The target is a GIY-YIG nuclease family protein.

Target sequence: MDKPSRKALKEQYQSRKVVGGVYCIRCSGRDHVWFRATTNMQGAKNRFLFSLSTDLCPEICMMDAWKESGASQFSFEVIEEMEKKETQTEQEFSDDVNTLLELWLEKQQEK

Starting binder sequence: SKEDKKLLRQLKKFYNQQVAPKKLYEKKLKKTSSKENKKEYTRIIKFAKENIAKAQKLIKEYERKIKASQ

Here is the predicted structure of the unmutated complex.
């Protein structure tokens, strides 16, 4: 108990894998969900948290909802994660997460 | 202070990200004859201007904070 070490935290940090995928930003209430692809899920979440803490709307398409409902009504949800393989180029990984997004968008339309 | 410098970088990046769509929609506004599109583009431009102003204010606050801590 006396040794959650800096070494253990450093090893976890240094062994981080590249994780992307599909997330959404949701405004409480109906009809306001935005799906996005990212090659860096932690970065996408951090950017959203930045928007909340500064009251700076993250995207123009969210502007009406942001002004009408307020930032506190917005949430970030991970839909599906995808780990980049070491054998993939950055472009190949980007193509994969965008394909995953297209599949999710099609699924939403088929409701 | 390290956290303040990181936030300042994020604010400057956000600011720059608002400038491009503002310019894009200003250009679109000049080209359109659609009354409906004029209204929509004007709203988008106004919101980008508001975000730019908010970001500039926060940038000045954090620049002052970082300078005072040196």
């Amino acid at each position: 108990m006396d040794k959650p070490s800096r070494k253990a935290l450093k090893e976890q940090y240094q062994s981080r894998k590249v994780v992307g995928g599909v997330y959404c930003i949701r405004c409480s209430g109906r009809d306001h969900v935005w799906f996005r692809a990212t090659t860096n899920m932690q970065g996408a979440k951090n950017r959203f948290l930045f928007s909340l803490s500064t009251d700076l709307c993250p995207e123009i398409c969210m502007m009406d909802a942001w002004k009408e409902s307020g930032a506190s009504q917005f949430s970030f949800e991970v839909i599906e994660e995808m780990e980049k393989k070491e054998t993939q180029t950055e472009q190949e990984f980007s193509d994969d997460v965008n394909t995953l997004l297209e599949l999710w968008l099609e699924k939403q339309q088929e409701k | 202070s390290k956290e303040d410098k990181k936030l300042l970088r994020q604010l400057k990046k956000f600011y720059n990200q608002q400038v491009a769509p503002k310019k894009l929609y200003e250009k679109k506004l000049k080209k359109t004859s659609s009354k409906e599109n004029k209204k929509e583009y004007t709203r988008i431009i106004k919101f980008a201007k508001e975000n730019i102003a908010k970001a500039q204010k926060l940038i000045k606050e954090y620049e002052r904070k970082i300078k005072a801590s040196q």

Every structure and every change in binding described here is predicted, not measured.

## Step 1: Q17E/R43M

We begin with Q17E in the binder's first helix and R43M in its second. Benchmarked against the starting design, the variant ranks higher for predicted binding. Where Q17 has no stable partner, E17 forms a salt bridge with target R47. Meanwhile, M43 gives up the arginine's bridge to target D64 and only grazes I60. We cannot divide the credit, and both substitutions enter the working design.

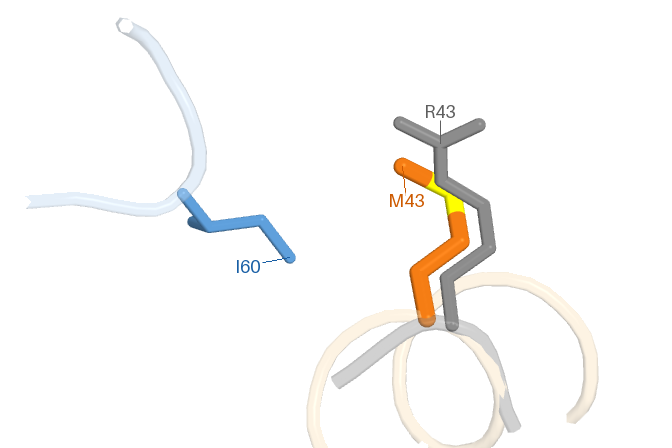
R43M beside target I60, with the old binder overlaid on the new pose: old side chain gray, new one orange, target residues blue. Each close-up shows one of several predicted models, with close polar atoms joined by dashes; the text goes by what most predictions agree on, which may be fewer bonds.

## Step 2: L11W

The predicted effect of L11W, in the first helix, on binding is strongly negative. Leucine rests against target F50, whereas the tryptophan variant cannot be placed reliably on the target. The large indole may simply not fit, and we keep leucine.

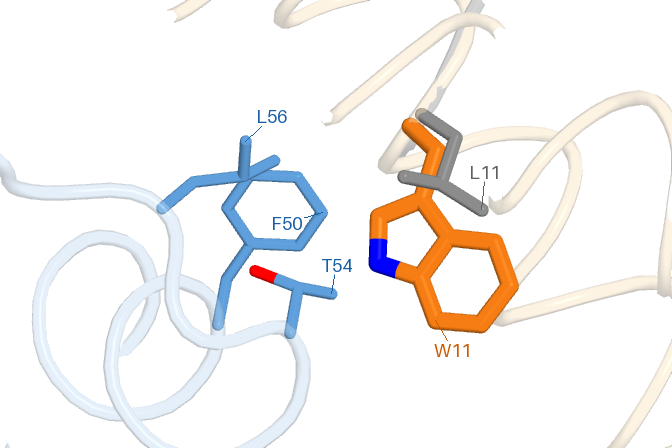
L11W overlaid on the earlier pose, with target F50, T54 and L56.

## Step 3: L58V

With L58V in the second helix, the binder's modelled grip loosens sharply. Leucine leans on target T54; with valine, no dependable arrangement of the complex emerges. Perhaps the shorter side chain cannot reach across. Leucine stays.

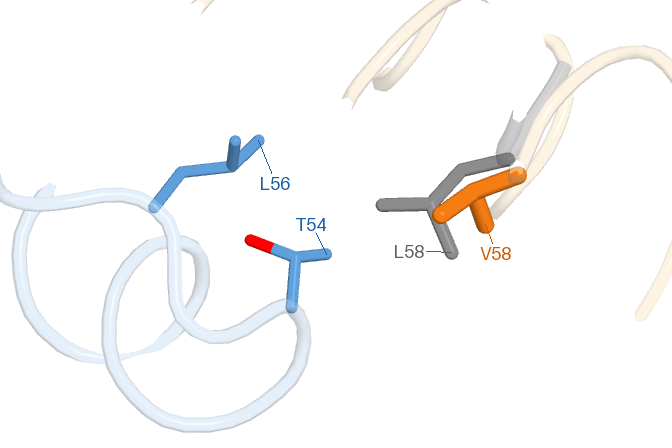
L58V near target T54 and L56.

## Step 4: L58I

Bearing L58I, the binder is predicted to bind with about the same strength. Isoleucine preserves leucine's contact with target T54. Since it branches close to the backbone just as valine does, length seems a likelier explanation for valine's result than branching. The working design is unchanged.

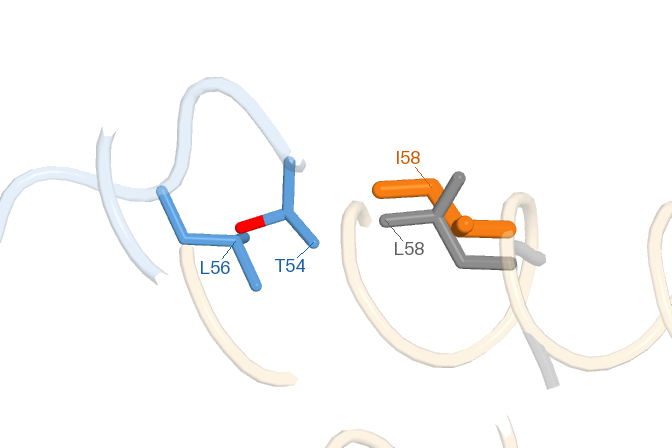
L58I beside target T54 and L56.

## Step 5: Q10Y/E50F

Benchmarked against the working design, Q10Y/E50F, with a substitution in each helix, ranks about equally for predicted binding. Binder Y10 only brushes target F50, which glutamine lies against. At binder position 50, glutamate skims target M63 and K67, while phenylalanine settles against both, plus C57 and W66.

Elsewhere, binder K46 meets target M63, and binder N51 touches target L56 and hydrogen-bonds to the C57 backbone, but binder E17 loses its salt bridge. Gains and losses may cancel. Neither substitution is kept.

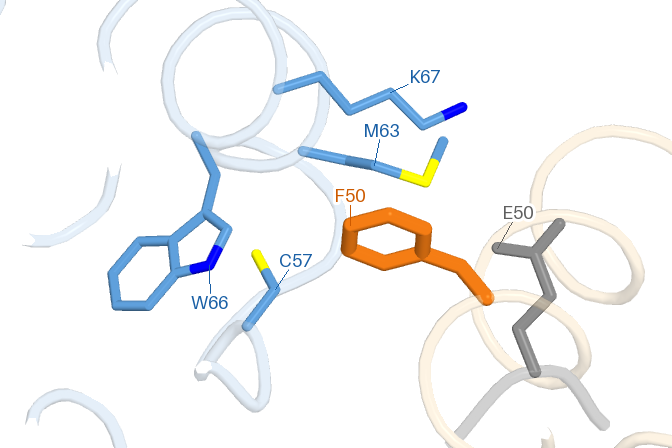
E50F among target C57, M63, W66 and K67.

## Step 6: F47V

In the second helix, F47V has a large negative effect on computed binding. The phenylalanine ring spans target C57, E59, I60 and M63; valine reaches only I60 and M63. It is still hydrophobic, but probably too small to cover this patch, and we leave it behind.

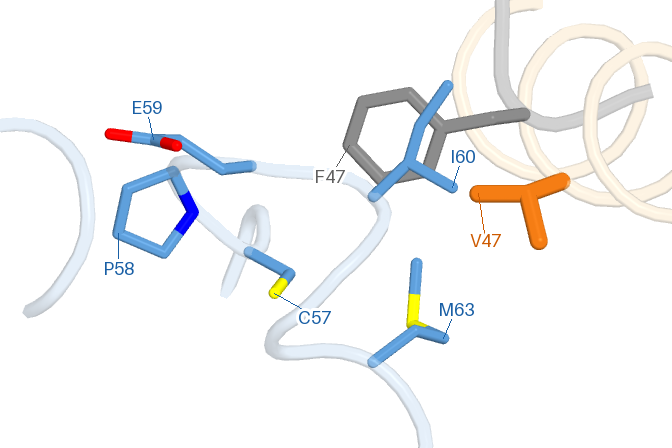
F47V facing target C57, P58, E59, I60 and M63.

## Step 7: L11D

The predicted grip of the L11D variant loosens greatly. Leucine's contact with target F50 gives way to a complex with no trustworthy geometry. A likely reason is the cost of burying a short, charged side chain against an aromatic ring. We retain L11.

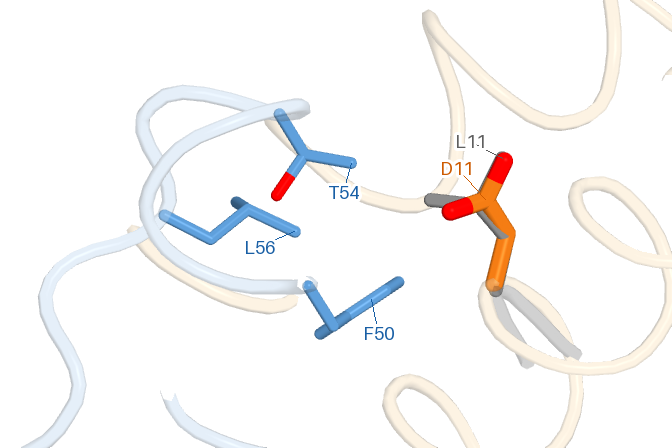
L11D overlaid on the earlier pose, near target F50, T54 and L56.

## Step 8: F47Y

Bearing F47Y, the binder is expected to bind much more strongly. The ring keeps target I60 and M63, trades C57 and E59 for D64 and K67, and gains a hydrogen bond to D64. Binder P21 and I44 also pick up target I60, and binder N51 meets target M63. Tyrosine seems to suit a hydrophobic patch with an acidic rim, offering both a ring and a hydroxyl. We carry it forward.

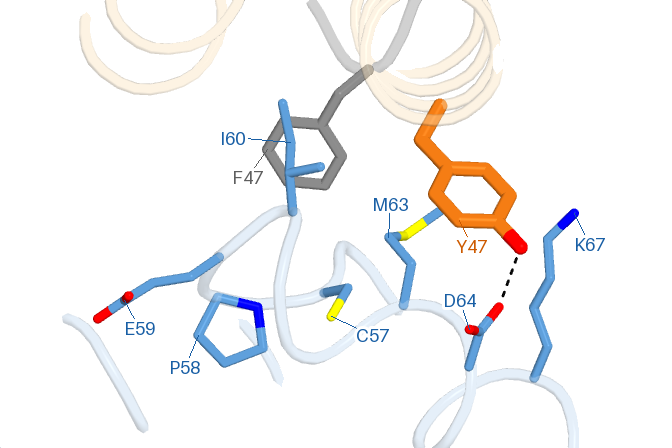
F47Y with target C57 through I60, M63, D64 and K67.

## Step 9: F14Y

Against the working design, F14Y in the first helix ranks higher for predicted binding. Tyrosine retains phenylalanine's contacts with target F50 and L56, extends to R47 and C57, and hydrogen-bonds to the C57 backbone. That bond plausibly anchors the ring without sacrificing its hydrophobic contacts. Y14 joins the working design.

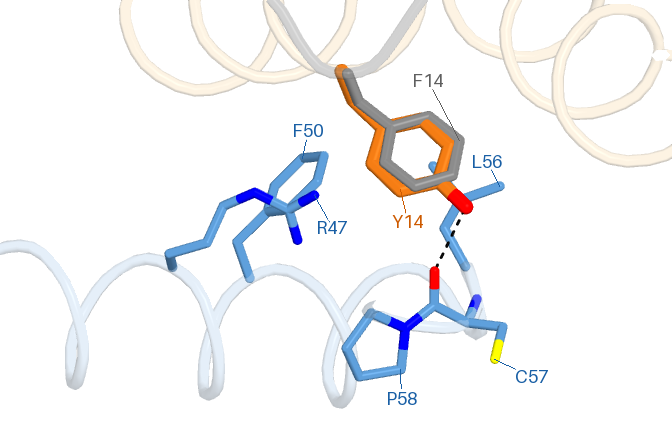
F14Y among target R47, F50, L56, C57 and P58.

## Step 10: E17W

The computed effect of E17W on binding is roughly neutral. The salt bridge to target R47 becomes a glancing touch, and binder Y14 also loses contact with that arginine. The bridge may be worth little, as is common where water competes for the charges. E17 remains.

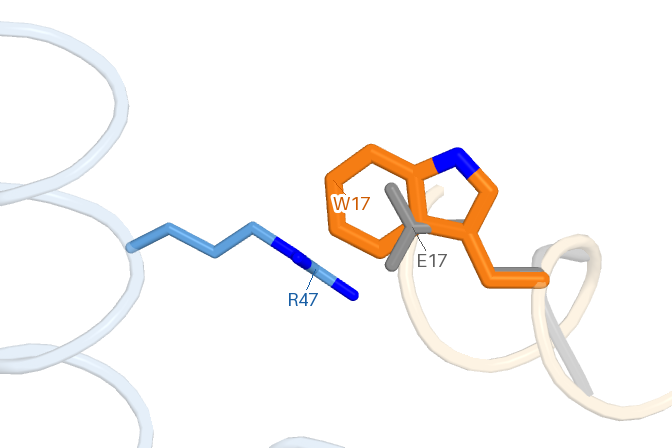
E17W next to target R47.

## Step 11: Y14D

With Y14D, the modelled grip becomes far looser. Tyrosine lies among target R47, F50, L56 and C57, but the aspartate variant has no reliably predicted placement. Removing the ring and its hydrogen bond while bringing charge to a largely hydrophobic surface probably explains this. We keep tyrosine.

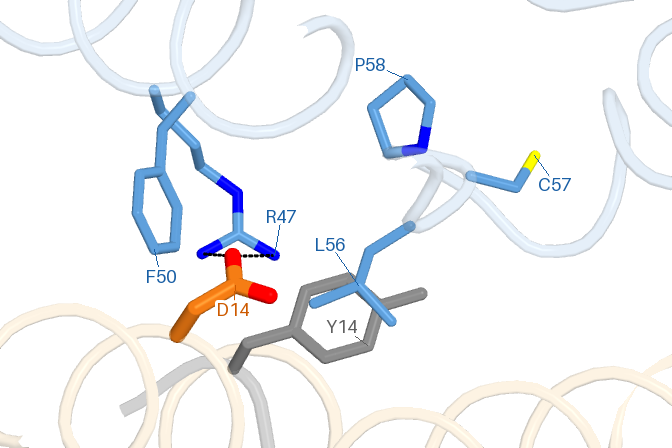
Y14D with target R47, F50, L56, C57 and P58.

## Step 12: E17A

Carrying E17A, the binder has essentially unchanged predicted binding strength. Alanine finds no lasting partner, and target R47 loses both the salt bridge and its contact with binder Y14. Again the bridge looks dispensable, which cautions us against crediting it for the first step. The working design still has E17.

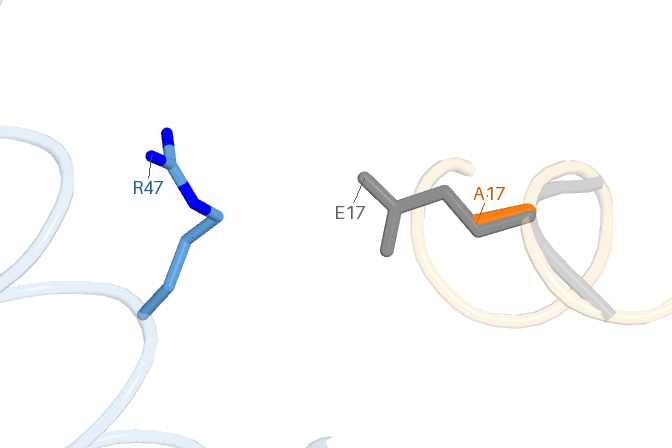
E17A next to target R47.

## Step 13: P21L

P21L, in the first helix, ranks about level with the working design for predicted binding. Either side chain sits against target I60. Binder A55 gains target L56, while binder Y14 and Y47 lose close packing with target C57 and D64, respectively. Replacing a helical proline often helps folding, but we see no computed binding benefit, and P21 stays.

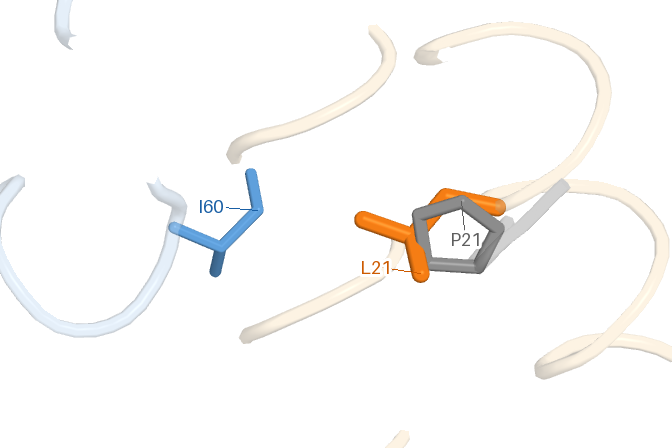
P21L beside target I60.

## Step 14: L11Y

The effect of L11Y on predicted binding is negative. Tyrosine keeps leucine's contact with target F50 and adds T54 and L56, yet binder Y14 loses its hold on target F50. The bulkier residue may displace its neighbour, consistent with the tryptophan result. Touching more of the target need not help, and we keep leucine.

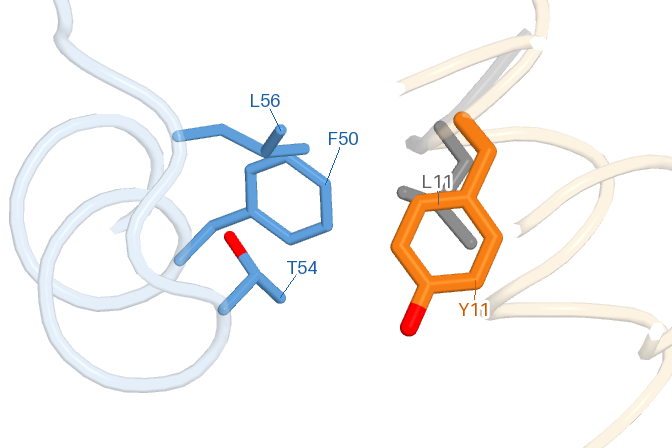
L11Y against target F50, T54 and L56.

## Step 15: L58H

The modelled grip of the L58H variant neither tightens nor loosens appreciably. Leucine now rests on target L56; histidine touches both L56 and T54 and hydrogen-bonds to the T54 backbone. The bond may merely repay the cost of stripping water from a polar ring. We do not adopt it.

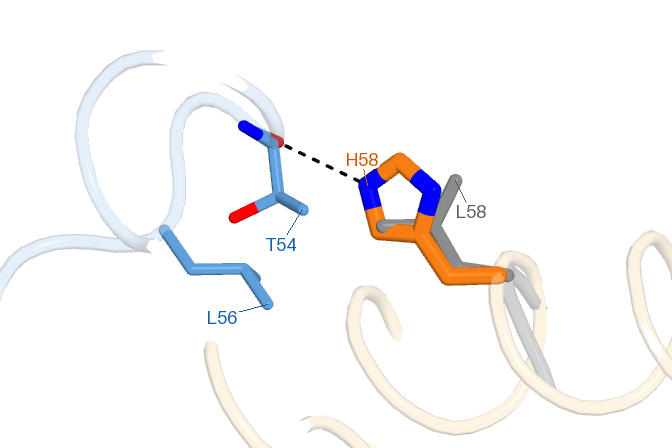
L58H beside target T54 and L56.

## Step 16: L7M

Bearing L7M, early in the first helix, the binder is expected to bind about as strongly as before. Methionine maintains leucine's contact with target F50 and also reaches T54. Its greater flexibility could offset that addition. L7 is retained.

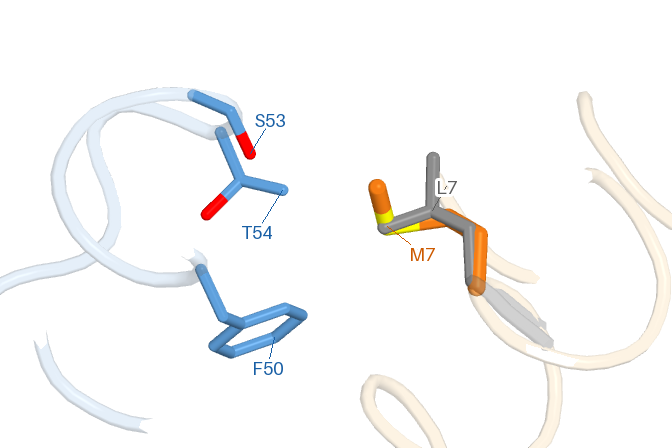
L7M near target F50, S53 and T54.

## Step 17: A48L

Compared with the working design, A48L in the second helix ranks about equally for computed binding. Alanine scarcely reaches target I60, whereas leucine presses against it, but binder P21 loses its own contact there. One partner apparently replaces another, and we stay with alanine.

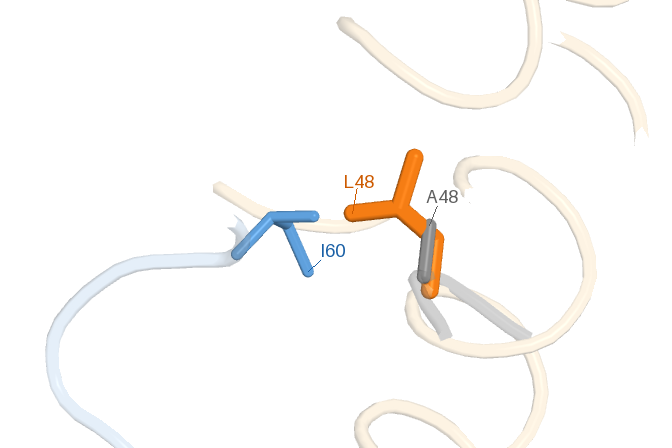
A48L beside target I60.

## Step 18: P21Q

The predicted effect of P21Q on binding is close to neutral. Glutamine, like proline, contacts target I60. Binder Q18 and A55 gain target I60 and L56, respectively, while binder Y14 loses packing against target R47 and C57. Position 21 seems tolerant of varied chemistry, and proline remains.

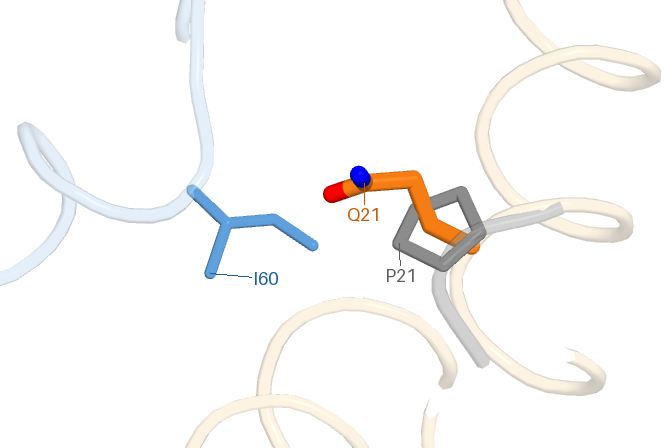
P21Q beside target I60.

## Step 19: Y14F/Y47E

The computed grip of the Y14F/Y47E variant loosens severely. Binder F14 keeps target F50 and L56 but loses R47 and C57, including the backbone hydrogen bond. Binder E47 holds on to target M63, loses I60, and puts a negative charge near D64, where tyrosine makes a hydrogen bond. Binder P21 also leaves target I60. Repulsion probably contributes, but phenylalanine at 14 has already ranked below tyrosine, so we cannot blame E47 alone. Neither is kept.

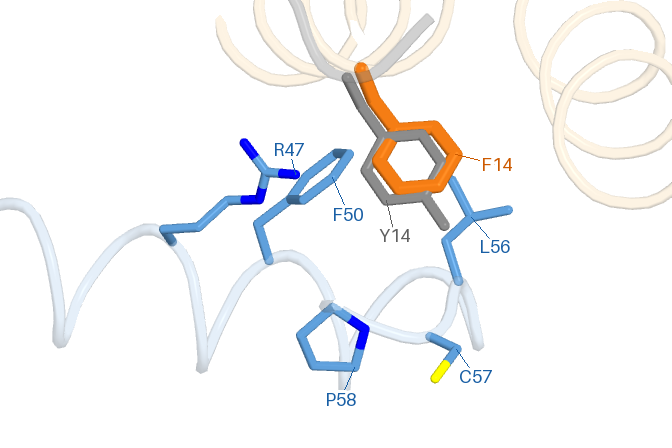
Y14F among target R47, F50, L56, C57 and P58.

## What the predictions favor

The best design in this series carries F14Y/Q17E/R43M/F47Y. It ranks far above the start for predicted binding, and its interface is modelled with confidence.

Final sequence: SKEDKKLLRQLKKYYNEQVAPKKLYEKKLKKTSSKENKKEYTMIIKYAKENIAKAQKLIKEYERKIKASQ

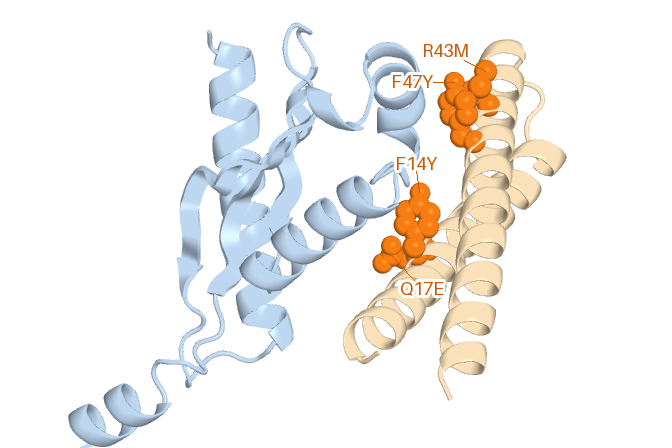
The final complex, with the target pale blue, the binder pale orange and side chains that differ from the start as orange spheres.

The predictions favor an interface built on binder positions 11, 14 and 47. Leucine at 11 suits target F50. Tyrosine at 14 covers target F50 and L56 while bonding to the C57 backbone, and tyrosine at 47 covers target I60 and M63 while bonding to D64. Binder position 58 appears to need enough reach for target T54 or L56, with leucine, isoleucine and histidine all serving. Binder positions 7, 17, 21 and 48 tolerate the alternatives tried.

The predictions disfavor bulky aromatics at 11, valine at 47 or 58, and acidic residues at 11, 14 and probably 47. Above all, they favor covering the target's hydrophobic surface with side chains that fit, and adding hydrogen bonds where that cover is preserved.